Researcher: The target is a group 1 truncated hemoglobin from Alphaproteobacteria: MTNLYTQIGGEPAVDAAVDIFYDKINSEKSLDPFFADIDMPQQRSKMKKFLTLLMTGKAENSGEYMRRSHQNLGQKGINDTHFDTVGNLLKETLEELSVPGDFIGQILGAVESLRDPVLNR

The starting binder is a nanobody: QVQLQESGGGLVQAGGSLRLSCAASGYTVSDLRMGWYRQAPGKEREFVAAIFRNGFTIYADSVKGRFTISRDNAKNTVYLQMNSLKPEDTAVYYCAAKEKGSRRYDYWGQGTQVTVSS

Co-folded model of the target and the binder:
Amino acid sequence: MTNLYTQIGGEPAVDAAVDIFYDKINSEKSLDPFFADIDMPQQRSKMKKFLTLLMTGKAENSGEYMRRSHQNLGQKGINDTHFDTVGNLLKETLEELSVPGDFIGQILGAVESLRDPVLNR
Amino acid sequence: QVQLQESGGGLVQAGGSLRLSCAASGYTVSDLRMGWYRQAPGKEREFVAAIFRNGFTIYADSVKGRFTISRDNAKNTVYLQMNSLKPEDTAVYYCAAKEKGSRRYDYWGQGTQVTVSS
Repeated sequence: MTNLYTQIGGEPAVDAAVDIFYDKINSEKSLDPFFADIDMPQQRSKMKKFLTLLMTGKAENSGEYMRRSHQNLGQKGINDTHFDTVGNLLKETLEELSVPGDFIGQILGAVESLRDPVLNR
Repeated sequence: QVQLQESGGGLVQAGGSLRLSCAASGYTVSDLRMGWYRQAPGKEREFVAAIFRNGFTIYADSVKGRFTISRDNAKNTVYLQMNSLKPEDTAVYYCAAKEKGSRRYDYWGQGTQVTVSS
């Protein structure tokens, strides 16, 4: 059985997704407070690992990782609107890579389960 | 302002090959998302291939295995190598470019005609 990771092109496809995603993040003014002072090479690496987990069907292990990675965002005022914005940018990213709609739905569903961990609640 | 100019179209027999070129000016092609689209008479414009800034490529199912998109940064040019051409590949082929962060293709060439005869 071929998973999404293999189907979309493996590591090079995930690298393209990370590029597109952070281009969109950087163009989204409302998200600037959460990304202004981060180490972008490190953040891109974390996102690459995260997307790989989602695409290989191992998303259930990502909740603890996301909670630890986002522990300080509550102090910066992250809220549901910001989470929704990031989710939509991820959706657009996957659409640009021609990811099938069924897989996009599965990825966004897994991302939705991470709302409370990311928002530290 | 990005300007795109296609070349290399023409008439070819089925089974033949053509190489389309898209020369860009105004921006470096490695800073742009580049793609090829085509439009047959009476049909909607359809996606053919794209190359991303990291070099990853995607293709429409109808052309996979026959077409190859590539990029030459030194010549600021993107190519579409079309092999094993079929009559249904007949169309005007357009080069398109998208800026970093844009949600749509912002720049389009004038198009080049490809005609595949049986």

Numbering each chain sequentially, how does the binder sit?

Modeller: All structures and binding outcomes here are computed predictions, not measurements. The binder lies against a mostly helical face. Its CDR2 residues F52, F56 and I58 cover a nonpolar patch around target A16, I20 and L97, while N54 hydrogen-bonds to the target's P12 backbone. Binder R33 and K98 form salt bridges with target E96, R53 with target D23, and R103 with target E92. This design is our first reference.

Researcher: Is my colleague right that F56P/R103Y binds more poorly than the reference?

Modeller: Yes, it is predicted to, and it has no reliable pose. Proline cannot match F56's broad cover from target G9 to L97, and tyrosine cannot keep R103's salt bridge to target E92. Either loss could matter.

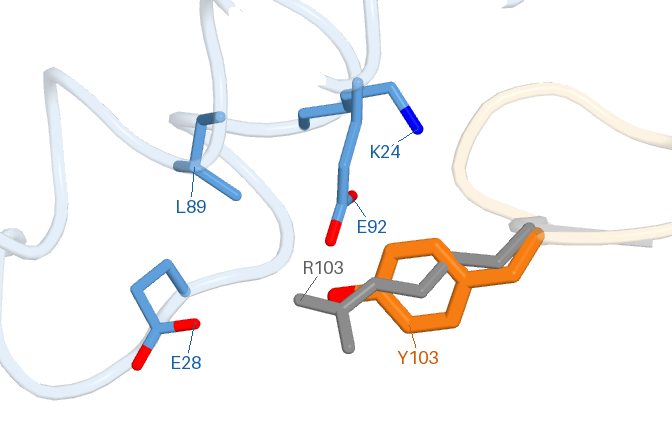
R103Y overlaid on the reference pose near target K24, E28, L89 and E92, with the old side chain gray, the new one orange and target residues blue. Here and below, any dashes link polar atoms that lie close in one sampled model; the text goes by what most predictions agree on, which may be fewer bonds.

Researcher: Predict the consequence of F52W/S102Q for target engagement.

Modeller: Probably weaker engagement, with uncertain placement. F52 rests on target A16, I20 and L97, where tryptophan may be too bulky. S102, in CDR3, has no lasting contact to lose.

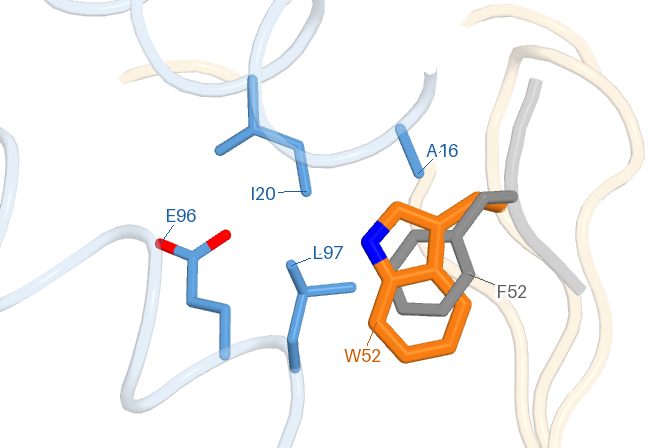
F52W beside target A16, I20, E96 and L97.

Researcher: After F52I/R53G/S102G, how well does the nanobody bind?

Modeller: Probably less well, and no clear pose emerges. Isoleucine is nonpolar but lacks F52's flat ring. R53G removes the salt bridge to target D23, and the glycines may loosen both loops.

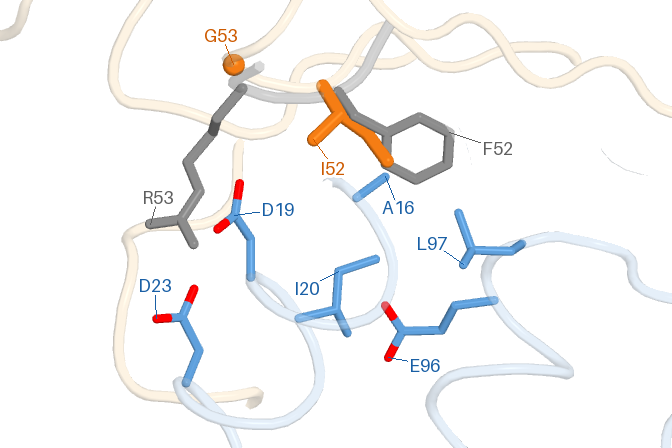
F52I/R53G near target A16, D19, I20 and D23.

Researcher: My colleague expects F52L/F56E/S102G to weaken binding. Does it?

Modeller: The prediction agrees, and leaves the pose unresolved. Both CDR2 rings disappear, and glutamate would bring a charge against nonpolar target A13, A16 and L97, where burying it is probably costly.

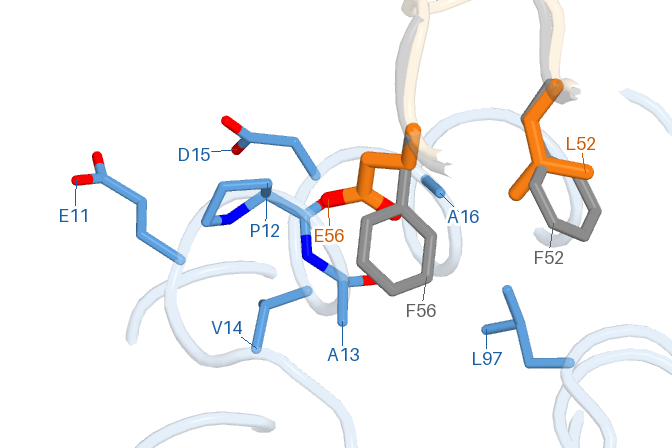
F52L/F56E overlaid on the reference pose near target P12, A13, A16 and L97.

Researcher: What should F52L/R53S/N54H do to engagement?

Modeller: Probably weaken it, with no dependable pose. The mutant gives up F52's ring and R53's pairing with target D23, while histidine may not reproduce N54's hydrogen bond to target P12.

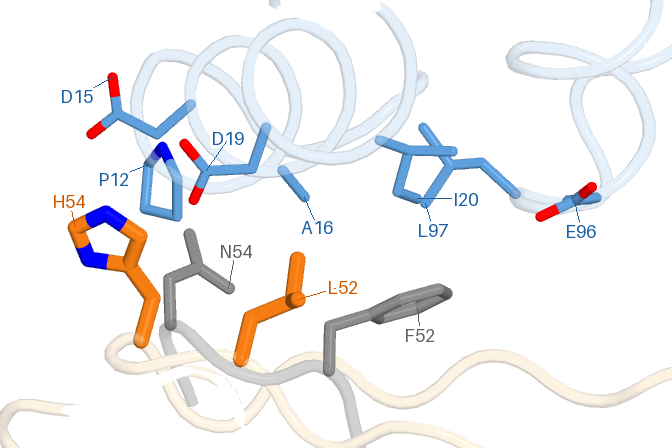
F52L/N54H near target P12, A16, D19 and I20.

Researcher: How well does R33N/F56H bind?

Modeller: Probably less well than the reference; its position is unclear. R33, in CDR1, lies on target I20 and reaches E96, whereas asparagine is short and neutral. Histidine also puts a more polar ring on F56's nonpolar site.

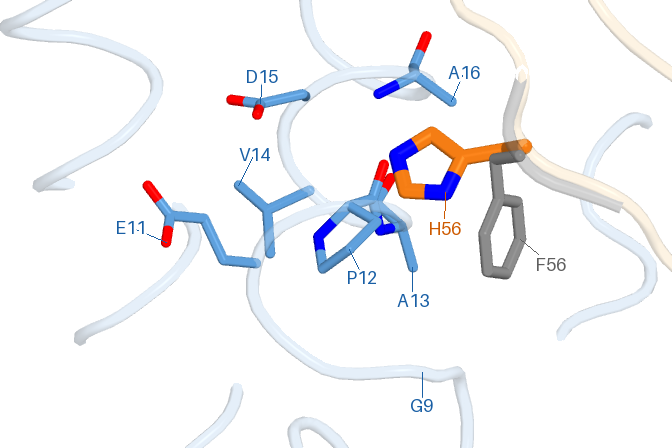
F56H overlaid on the reference pose near target G9, P12, A13 and A16.

Researcher: Is F56Y/I58G a poorer binder, as my colleague suspects?

Modeller: It is predicted to be, without a settled pose. Tyrosine retains the ring, though its hydroxyl may lack a partner. Glycine removes the side chain that I58 rests on target L97.

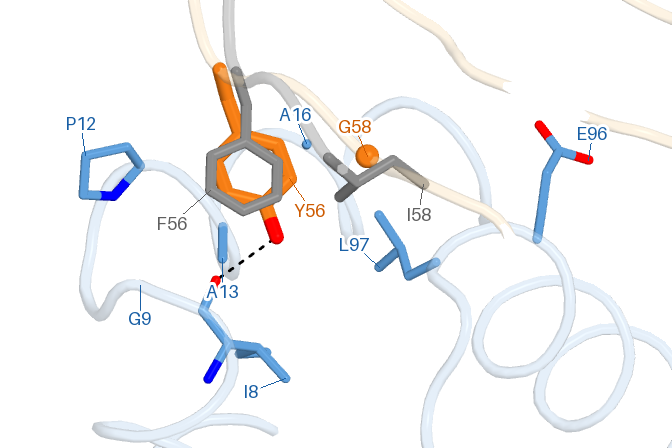
F56Y/I58G near target P12, A13, A16 and L97.

Researcher: Predict the effect of I58T/K98A.

Modeller: Probably weaker engagement, and the placement is unreliable. Threonine keeps isoleucine's branching but offers target L97 less nonpolar surface, while alanine drops K98's salt bridge to target E96. This mutant cannot separate the two effects.

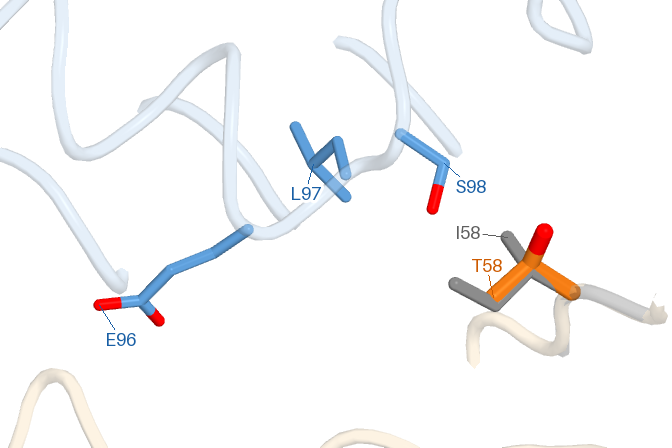
I58T overlaid on the reference pose near target E96, L97 and S98.

Researcher: And how does binding fare after R33I/F52W?

Modeller: It is expected to decline, with no trustworthy pose. Isoleucine might still touch target I20, but cannot replace R33's polar link to target E96. Tryptophan may again crowd position 52.

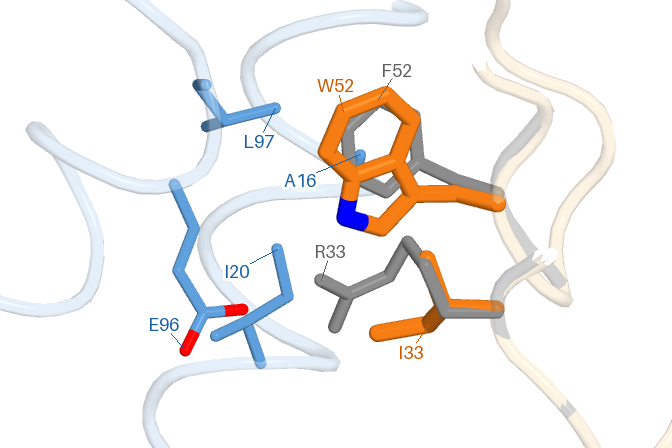
R33I/F52W overlaid on the reference pose near target A16, I20, E96 and L97.

Researcher: Would my colleague be right to call R53K/I58H/K100R a weaker binder?

Modeller: By the prediction, yes, and its pose is indeterminate. Positions 53 and 100 both stay positive beside target D23, so lost charge is no explanation. Lysine's different geometry, or histidine fitting poorly against target L97, may contribute.

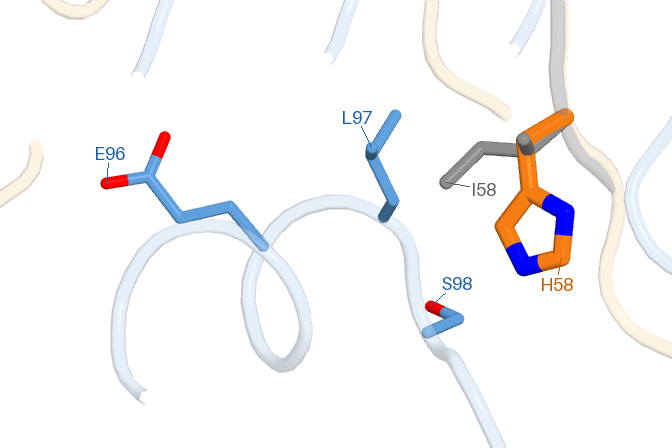
I58H overlaid on the reference pose near target E96, L97 and S98.

Researcher: What follows for engagement from I58R/G101R?

Modeller: It probably weakens, and no convincing pose appears. Arginine puts a long, charged side chain where I58 meets target L97. G101 only grazes target D23 and S27, but its turn may need glycine's flexibility.

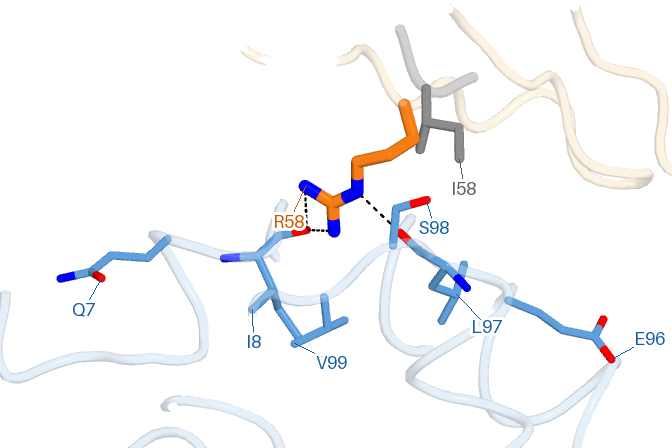
I58R near target E96, L97 and S98.

Researcher: With F52W/F56Y/G101I, how good is binding?

Modeller: Probably poorer than before, with the pose in doubt. Both rings grow over the patch around target A16, and CDR3 exchanges glycine for a branched residue. Crowding is plausible at any of these sites.

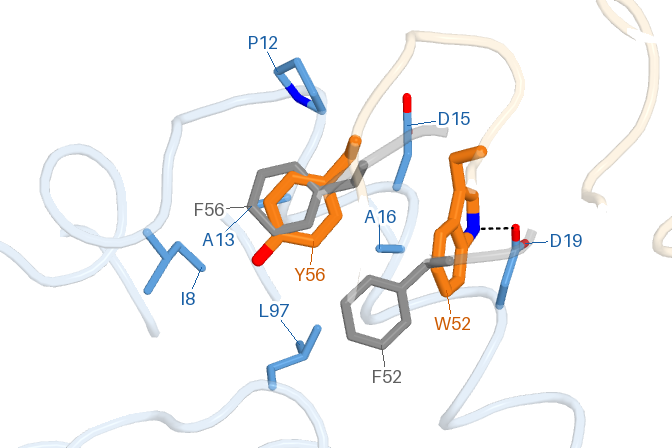
F52W/F56Y near target P12, A13, A16 and L97.

Researcher: My colleague thinks F52H/I58T binds more poorly. Is that so?

Modeller: No, it is predicted to bind more strongly, and becomes the reference. H52 keeps a ring on target A16 and I20, leaves L97, and now contacts and hydrogen-bonds to D19. T58 still rests on target L97. Elsewhere, G101's backbone bonds to target D23 and R103 meets target S27, while F56 loses target G9 and K100 eases away from target D23.

Histidine may suit the boundary between nonpolar and acidic surface, as tryptophan, isoleucine and leucine cannot accept and donate bonds so compactly. Neither mutation appears alone, however, so the credit stays shared.

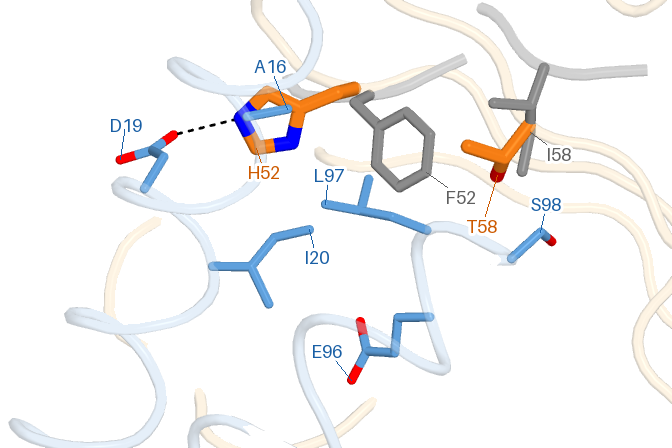
F52H/I58T beside target A16, D19, I20 and L97.

Researcher: Predict what K98L/K100R does on that background.

Modeller: Probably stronger engagement, and both mutations carry forward. By now K98 only brushes target E96, so there is probably little to lose, although L98 makes no lasting contact. Position 100 stays peripheral, grazing target D19 and D23 instead of D23 and R44.

The gains lie further along CDR3. R103 leaves target S27, rests on L89 and bonds through its backbone to K24, while binder R104 gains a salt bridge to target E92. This suggests the loop settles differently.

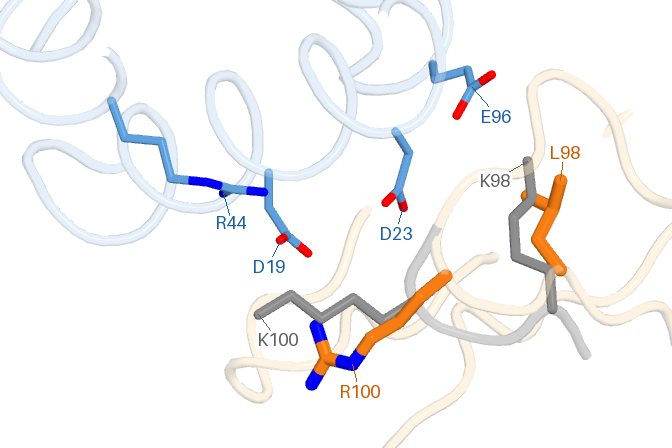
K98L/K100R near target D19, D23, R44 and E96.

Researcher: After E99L/S102Q/D106G, how well does it bind?

Modeller: Probably better than before, making this the new reference. L99 skims target D23 as E99 did, Q102 adds a light touch on target S27, and position 106 still has no steady contact. Elsewhere, R53 settles on target D19, T58 reaches target S98, and R33 trades its salt bridge with target E96 for a hydrogen bond to that residue's backbone.

Removing two negative charges may help against an acidic face, but the mutated residues' own contacts explain little.

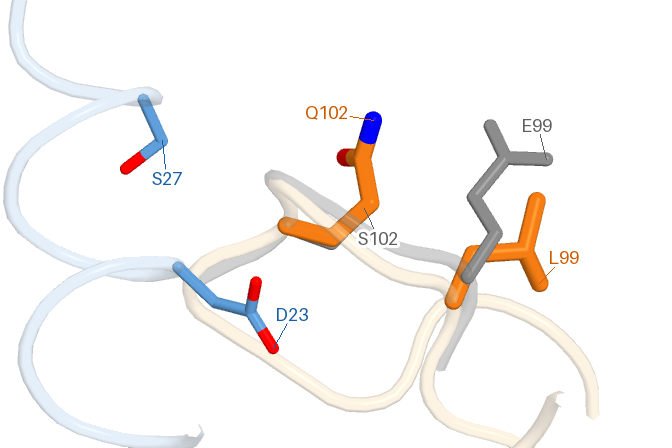
E99L/S102Q near target D23 and S27.

Researcher: Does N54V/Q102N/R103D bind more poorly, as my colleague believes?

Modeller: Yes, far more poorly in the prediction, and no credible pose remains. R103 lies on target K24 and L89 and forms salt bridges with E28 and E92, acids that would probably repel aspartate. Valine's side chain cannot hydrogen-bond to target P12, and Q102N shortens a marginal contact. The charge reversal is a likely contributor, but is not isolated.

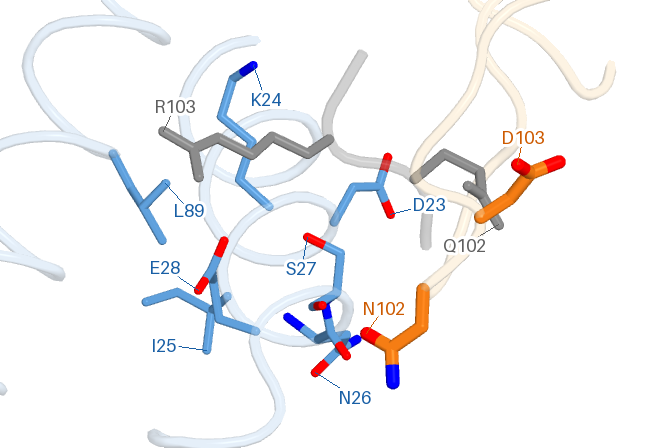
Q102N/R103D overlaid on the reference pose near target D23, K24, E28 and L89.

Researcher: Which design comes out best overall?

Modeller: The one carrying F52H/I58T/K98L/E99L/K100R/S102Q/D106G. It is predicted to bind far better than the start, with moderate confidence in its interface: QVQLQESGGGLVQAGGSLRLSCAASGYTVSDLRMGWYRQAPGKEREFVAAIHRNGFTTYADSVKGRFTISRDNAKNTVYLQMNSLKPEDTAVYYCAALLRGQRRYGYWGQGTQVTVSS

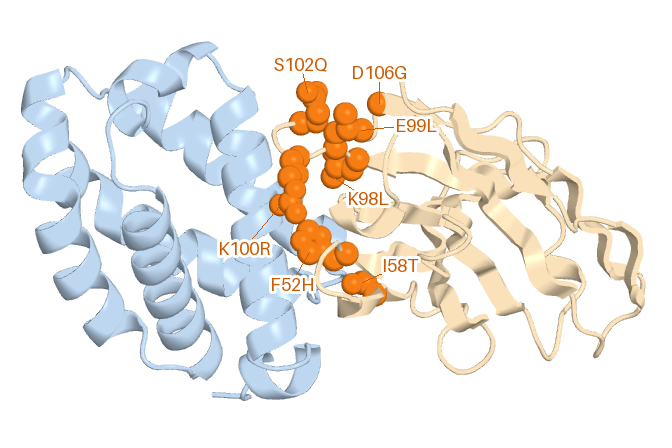
The whole final complex, with the target pale blue, the binder pale orange and side chains that differ from the start as orange spheres.

Researcher: What does this target want from a binder?

Modeller: The predictions favor a nonpolar center bordered by hydrogen bonds and positive charge. F56 covers target I8, P12, A13, A16 and L97, and compact T58 meets target L97 and S98. H52 spans the nonpolar patch and target D19. Arginines line the acidic rim: R53 at target D19 and D23, R103 at E28 and E92, R104 at E92, and R33 at I20 and the E96 backbone. N54 and G101 add hydrogen bonds to target P12 and D23.

They disfavor mutants with tryptophan or aliphatic residues at binder position 52, replacements for F56 or G101, large residues or glycine at 58, and loss of R33, R53, N54 or R103, particularly the mutant with an acid at 103. Every mutant combines changes, so these preferences remain inferences.